Student: The target is a bacterial SRPBCC family protein: MKVMNIHERNMKVEPVKAGGAIDGLSGREDFLWPRHRWPAMEFDGPLAVGASGGHGPVRYSVTEYVPGRRVEFRFSGTGLTAGLDGRHFFEVIPRNGHVVLRHVVDAECDFKSWMKWQLLVGPLHDALLEDALAGVDHKLADGEARLPSWSPWVRFLRWMLEKKRQKASGTPH

The starting design is a 65-residue minibinder: MKYFDFSKEELEELAKKIGYKGPAEYFDIRDPKIIEDILNYLLNPEYDDESEESLEELYELLKNF

Folding the sequences together gives this model.
């Protein structure tokens, strides 16, 4: 079964500024990954081919990096997305007078993993990526400061995952 | 909600996978009891290459809904 998921934002900015969002991923100056609302993107080394990591229970490694333009990841076969065989990537696409910042998930999976995507991983992913794109648009293009609202289902899933994280760490409420 | 828009065939396969024994017309994926069974199926550790202990912690967290 196929997972194809696309999120993008059209911004009236120079390509080098949008490229800076990609280059900053997992670093101290990361303003693309919405780490104030979601688990931070982290790797076992600098953002470079062969770096392994992910965000929270989602595990992946860097398979391609073109500075200022594109970074691609492959799902590692472990964690929440263990059943996804494929890739996800960020890309800056220059257009006449603007840029498109895009994220794509392109993977194959079995029925169980496809249902997990539809009910759990996909809803969280959609909310995370729209938060990320809204944040970049605000920072680089003076876009609206208000972040997107989450659906009731996403709010429930986030509550569930937060409870899971707290119990695993032994941290009290 | 766009995340609950499944075909009849997809719902029938899901019902089979979670061991739903009731009448098909009562299989409602918005029912809290059915949601719990679905989430237990989807987060089953048998497909995780990590240790059994890590998977058991995951299931313990899910029981606290």
């Amino acid at each position: 079964m196929k997972v194809m998921n696309i999120h993008e934002r059209n911004m009236k900015v120079e390509p080098v500024k949008a490229g800076g969002a990609i280059d900053g991923l997992s670093g101290r100056e990361d303003f693309l990954w919405p780490r104030h609302r979601w688990p931070a993107m982290e790797f076992d080394g600098p953002l470079a081919v062969g770096a392994s990591g992910g965000h929270g229970p989602v595990r992946y490694s860097v398979t391609e990096y073109v500075p200022g333009r594109r970074v691609e990841f492959r799902f590692s076969g472990t964690g929440l997305t263990a059943g996804l065989d494929g890739r996800h990537f960020f890309e800056v696409i220059p257009r006449n007078g603007h840029v498109v910042l895009r994220h794509v998930v392109d993977a194959e999976c079995d029925f169980k993993s496809w249902m997990k995507w539809q009910l759990l991983v996909g809803p969280l992913h959609d909310a995370l990526l729209e938060d990320a794109l809204a944040g970049v648009d605000h920072k680089l293009a003076d876009g609206e400061a208000r972040l997107p609202s989450w659906s009731p289902w996403v709010r429930f899933l986030r509550w569930m995952l937060e409870k899971k994280r707290q119990k695993a760490s032994g941290t009290p409420h | 909600m766009k995340y609950f828009d499944f075909s009849k065939e997809e719902l029938e396969e899901l019902a089979k996978k979670i061991g739903y024994k009731g009448p098909a017309e009562y299989f409602d994926i918005r029912d809290p009891k059915i949601i719990e069974d679905i989430l237990n199926y989807l987060l089953n550790p048998e497909y995780d290459d990590e240790s059994e202990e890590s998977l058991e912690e995951l299931y313990e967290l899910l029981k606290n809904f």

How does it sit on the target?

Tutor: It has three helices joined by loops, but no reliable placement on the target. All structures and binding effects here are computed, not measured.

Student: The first step makes the binder swaps M1Y in a loop, L42F in helix 2 and E60L in helix 3. What happens?

Tutor: The old contacts are unknown. The variant is inferior by the score and still has no clear placement, so contacts can't explain the result. The start remains our working design, the one each step builds on.

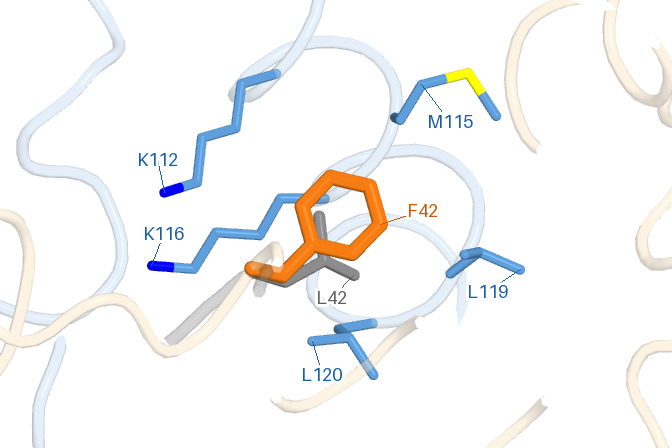
L42F beside target K112, M115, K116, L119 and L120, with the old side chain gray, the new one orange and target residues blue. Each close-up shows one of several predicted models, with close polar atoms joined by dashes; a bond that most other predictions lack is treated as absent in the text.

Student: What about M1E, with E13P and L14K in helix 1?

Tutor: Again there are no trustworthy contacts to start from. The set is expected to reduce affinity and is dropped. Placement stays uncertain, though proline and a charge in place of leucine could both unsettle the fold.

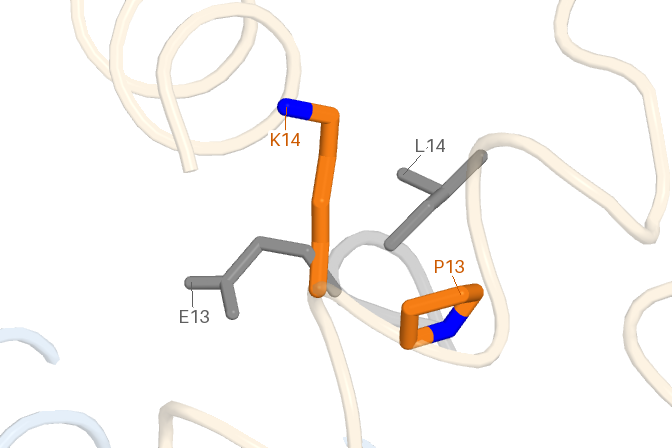
L14K and E13P, with the old binder overlaid on the new pose and no target residue near enough to draw.

Student: And E57A, in helix 3?

Tutor: The glutamate's partners are unknown. The modelled interface improves, and E57A enters the working design. The binder now has a credible placement, yet A57 makes no consistent target contact. Losing a charge or favoring the helix may help indirectly.

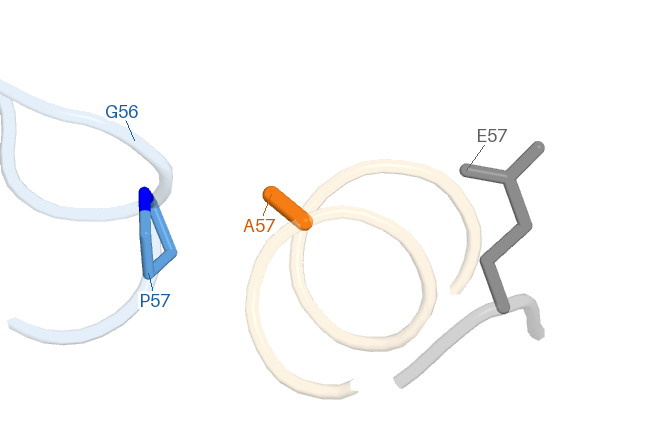
E57A near target G56 and P57, with the old binder overlaid on the new pose.

Student: Next come F6L, L14F and A24N. What do the old residues touch?

Tutor: Loop residue F6 rests against target W114, M115, Q118 and L119, and L14 against target F111 and M115. A24, in a loop, has no regular partner. The variant is far inferior by the score and is discarded. It loses its reliable placement, perhaps because a hydrophobic patch is disturbed, but no single swap can be blamed.

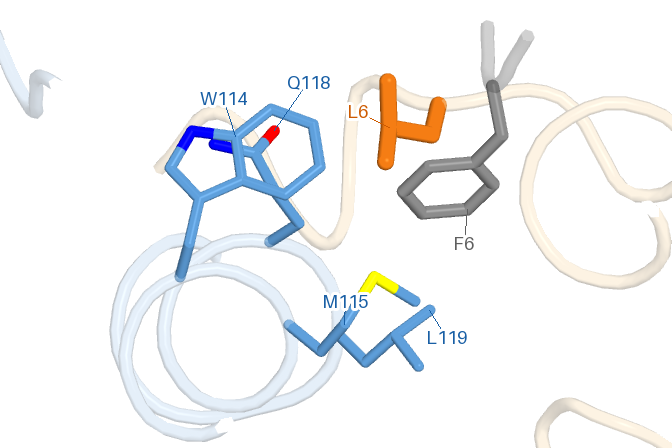
F6L beside target W114, M115, Q118 and L119, with the variant overlaid on the earlier pose.

Student: How does L58H fare, in helix 3?

Tutor: L58 has no lasting contact with the target. The modelled interface deteriorates, so leucine stays. Histidine finds no partner either, and the binder shifts. A more polar side chain might alter how helix 3 settles, but direct contacts offer no explanation.

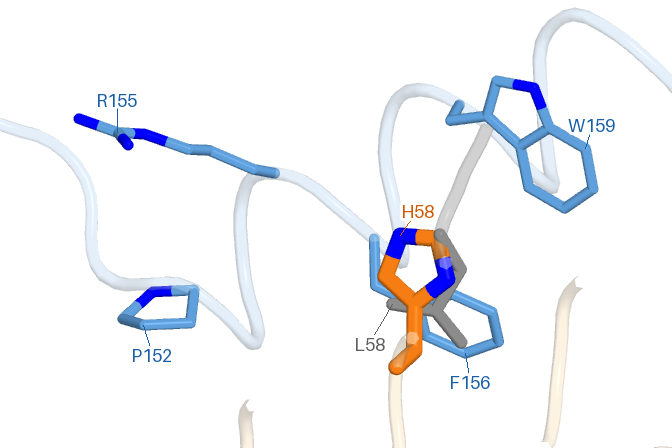
L58H near target P152, R155, F156 and W159, with the old binder overlaid on the new pose.

Student: What does F4L do in the opening loop?

Tutor: F4 lies against target W153. Predicted affinity is about unchanged, and the working design keeps F4. The leucine only grazes target L119, while binder Y3 gains hydrogen bonds to target N5 and the backbone of G122, and leans on D126. Those gains may offset the lost aromatic contact.

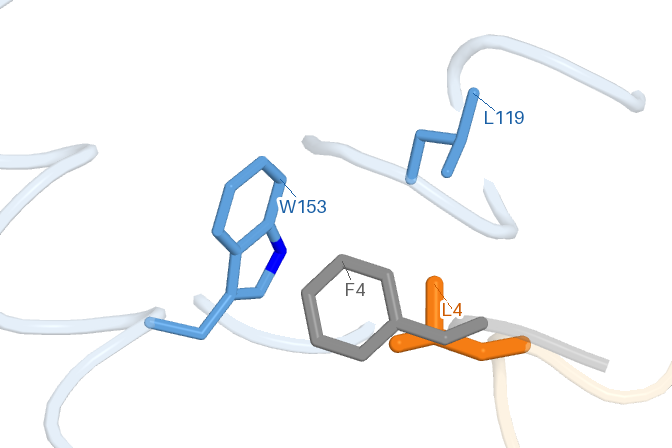
F4L beside target L119 and W153.

Student: And E50P, in the loop before helix 3?

Tutor: E50 has no regular target partner. This swap is expected to reduce affinity and is left behind. Proline just brushes target K164 and the binder moves, so that its E53 forms a salt bridge with target K163 and its A57 meets target W159. Added contacts don't explain a decline; possibly proline constrains the loop unfavorably.

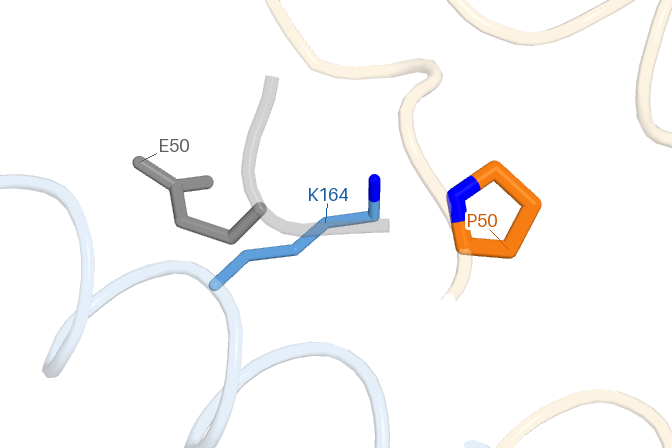
E50P near target K164, with the old binder overlaid on the new pose.

Student: What comes of F6W, N40T and F65L together?

Tutor: F6 sits on target W114, M115, Q118 and L119, whereas N40 in helix 2 and the terminal F65 have no consistent target contacts. The modelled interface deteriorates sharply, and none is kept. The placement becomes uncertain. Tryptophan may be too bulky for that patch, though the other swaps could contribute.

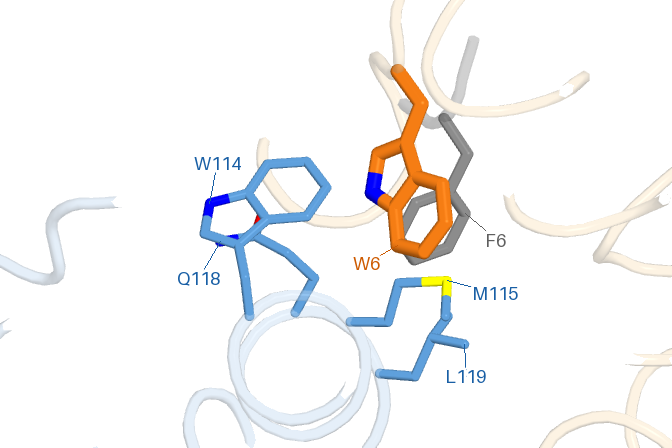
F6W beside target W114, M115, Q118 and L119.

Student: What if F6L is made alone?

Tutor: It replaces that same ring on the patch around target W114. The variant is inferior by the score, so F6 stays. Leucine keeps target W114, M115 and Q118 but misses L119. Binder L14 also loses target F111, and binder L42 loses target L119, while binder I38, L58 and L61 pick up target L119, L161 and P57, respectively. Phenylalanine probably fills the patch better and steadies its neighbors.

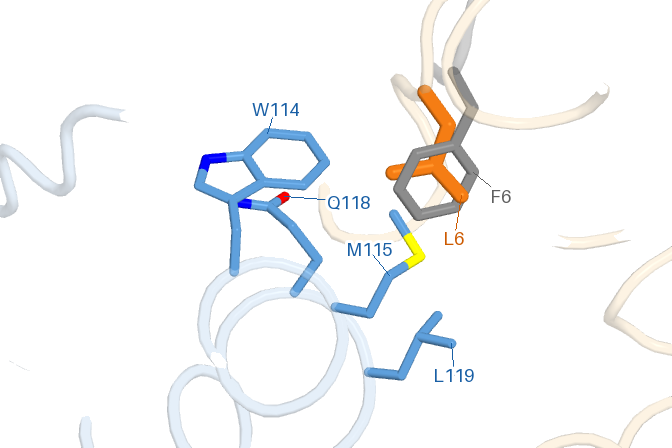
F6L beside target W114, M115, Q118 and L119.

Student: How about F65E, at the binder's tail?

Tutor: F65 makes no persistent target contact. The swap is expected to reduce affinity greatly and is discarded. The binder no longer has a dependable placement, which direct contacts don't explain. The ring might support the binder's own hydrophobic packing, where a charge would fit poorly.

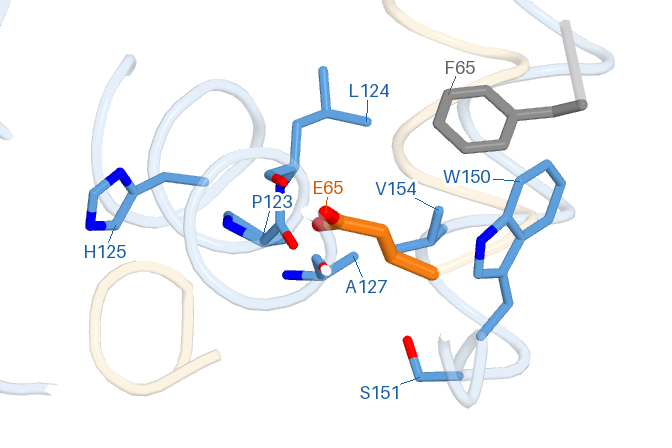
F65E near target P123, L124, W150 and V154, with the variant overlaid on the earlier pose.

Student: Y47F removes a hydroxyl in the loop after helix 2. What follows?

Tutor: Y47 has no settled target partner. The two designs are about level by the score, and tyrosine stays. In a shifted pose, F47 touches target L80 and K164, binder Y3 meets target W153, binder L43 meets target M160, and binder E53 pairs with target K163. Extra contacts need not mean higher predicted affinity.

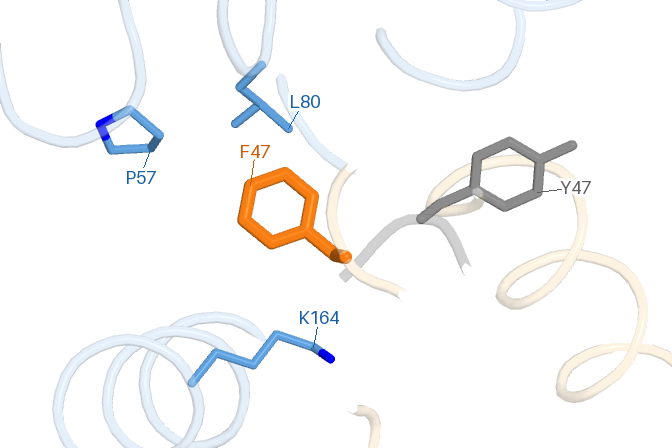
Y47F near target P57, L80 and K164, with the old binder overlaid on the new pose.

Student: What about D37K and L39I in helix 2, with S54E in helix 3?

Tutor: L39 only grazes target M160, and the other two have no regular partners. The modelled interface improves, so all three join E57A in the working design. The binder shifts, and E54 lies along target W159 and M160 and forms a salt bridge with K164. I39 rests on target M160, while K37 stays unengaged. Binder Y3 trades a hydrogen bond to target D126 for contact with W153, and binder L42 and L43 reach target L120 and K164, respectively. Glutamate's length and charge seem suited to a hydrophobic surface edged with lysines, but its share isn't isolated.

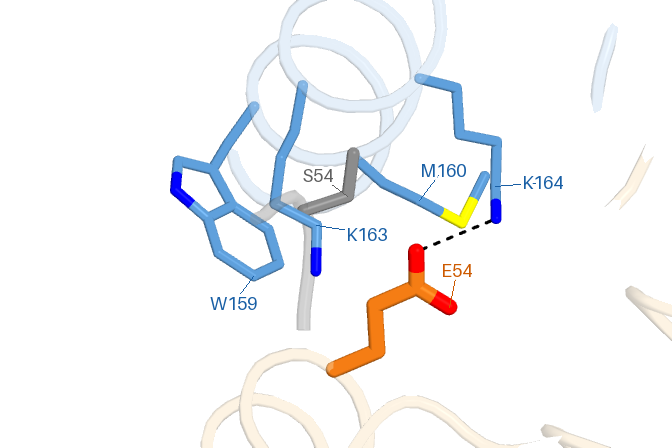
S54E beside target W159, M160, K163 and K164, with the old binder overlaid on the new pose.

Student: Position 50 comes up again, now as E50L. How does that go?

Tutor: The glutamate still has no consistent target contact. This variant is far superior by the score and becomes the working design. L50 settles against target M160, as does binder L43. Binder D48 gains a backbone hydrogen bond to target K164, and binder L58 reaches target W153. In exchange, binder I35, I39 and L43 lose target W153, M160 and L120, respectively. Leucine probably gives the loop a hydrophobic anchor on methionine without the backbone restriction of proline, although proline was tried in an earlier working design.

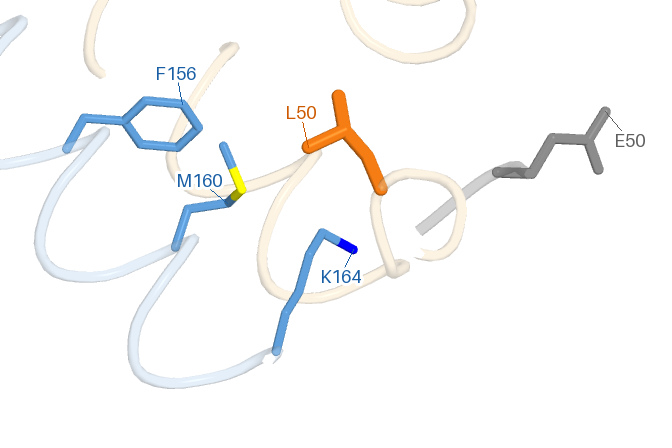
E50L beside target F156, M160 and K164, with the old binder overlaid on the new pose.

Student: And K17L, in helix 1?

Tutor: K17 lies against target F111. Expected affinity hardly moves, so lysine stays. Leucine touches target F111 and K112. Binder I39 and E46 gain target W153 and G79, but binder Y41 loses its backbone hydrogen bond to target K112, and binder L42 loses target L120. These changes may cancel, and lysine's carbon chain may already cover the ring adequately.

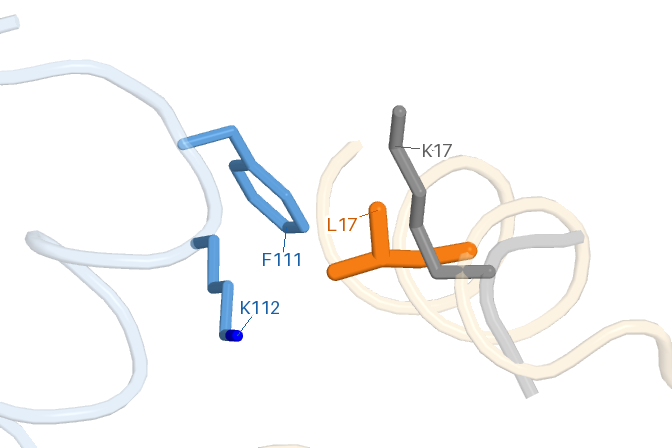
K17L beside target F111 and K112.

Student: What happens with E10M, Y41D and N44D?

Tutor: E10, in helix 1, rests on target W114. Y41 in helix 2 and N44 just beyond it both make backbone hydrogen bonds to target K112, and Y41 also leans on that lysine. The modelled interface deteriorates markedly, and the set is dropped. M10 touches the target's M1, F111 and W114. D41 keeps the hydrogen bond but loses the packing. D44 forms a salt bridge with target K116, while binder E46 loses its own, and binder L42 loses target L119 and L120. New contacts with target K112, K164 and R165 apparently don't compensate. Crowded acids may disturb this region, but the swaps can't be judged separately.

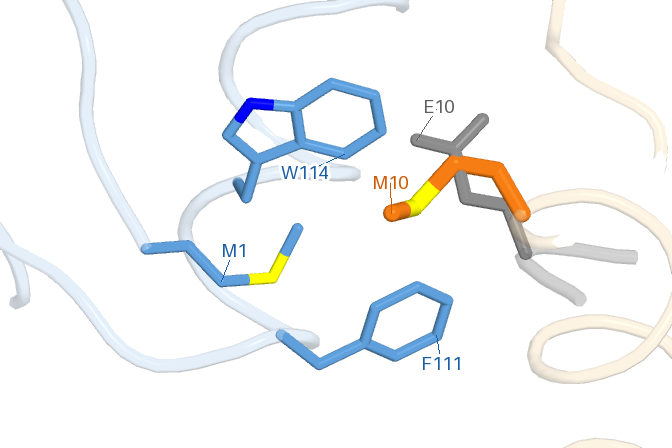
E10M beside target M1, F111 and W114.

Student: What does L42Y do?

Tutor: L42, in helix 2, nestles among target M115, K116, L119 and L120. Tyrosine is expected to reduce affinity greatly, so leucine stays. Y42 touches target K112, M115 and K116 but misses both leucines. Binder Y41 loses its hydrogen bond to target K112, binder L43 leaves target M160, and binder Y3 moves from target W153 to Q118 and G122, while binder K2 pairs with target D126. The larger, more polar ring probably fits this hydrophobic site poorly and displaces its neighbors.

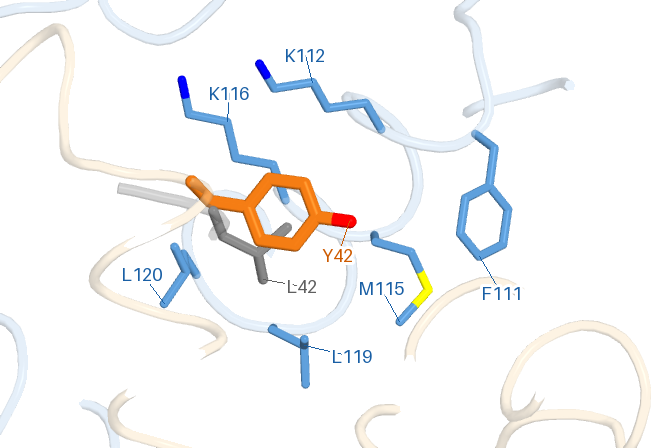
L42Y beside target K112, M115, K116, L119 and L120.

Student: Which design ranks highest overall?

Tutor: The one carrying D37K, L39I, E50L, S54E and E57A: MKYFDFSKEELEELAKKIGYKGPAEYFDIRDPKIIEKIINYLLNPEYDDLSEEELEALYELLKNF

It is far superior to the start by the score, and its interface is predicted with confidence.

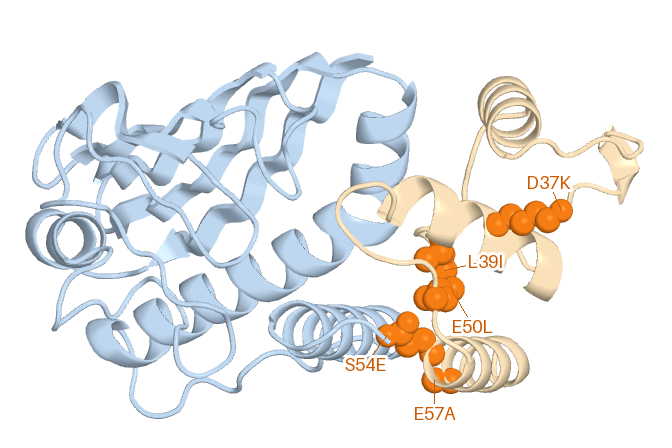
The whole final complex, with the target pale blue, the binder pale orange and the side chains that differ from the start as orange spheres.

Student: So what does this target want from a binder?

Tutor: The predictions favor covering two hydrophobic helical surfaces and pairing with the lysines beside them. On target F111 to L120, they favor phenylalanine at binder position 6 and leucine at 42, supported by L14. Binder Y41 and N44 make backbone hydrogen bonds to target K112, and binder E46 pairs with target K116.

On target P152 to K164, they favor leucine at binder position 50 against target M160. Binder A57, L58 and L61 cover the aromatic face formed by target W153, F156 and W159, and binder F65 meets target P152. Glutamates at binder positions 53 and 54 both pair with target K163, and the latter with K164 too.

Leucine at binder position 4 or 17 and phenylalanine at 47 appear tolerated. The predictions disfavor shrinking F6 to leucine, tyrosine at 42, proline at 50, histidine at 58 and glutamate at 65. Those last two suggest caution about making a hydrophobic residue polar, even when it shows no contact with the target.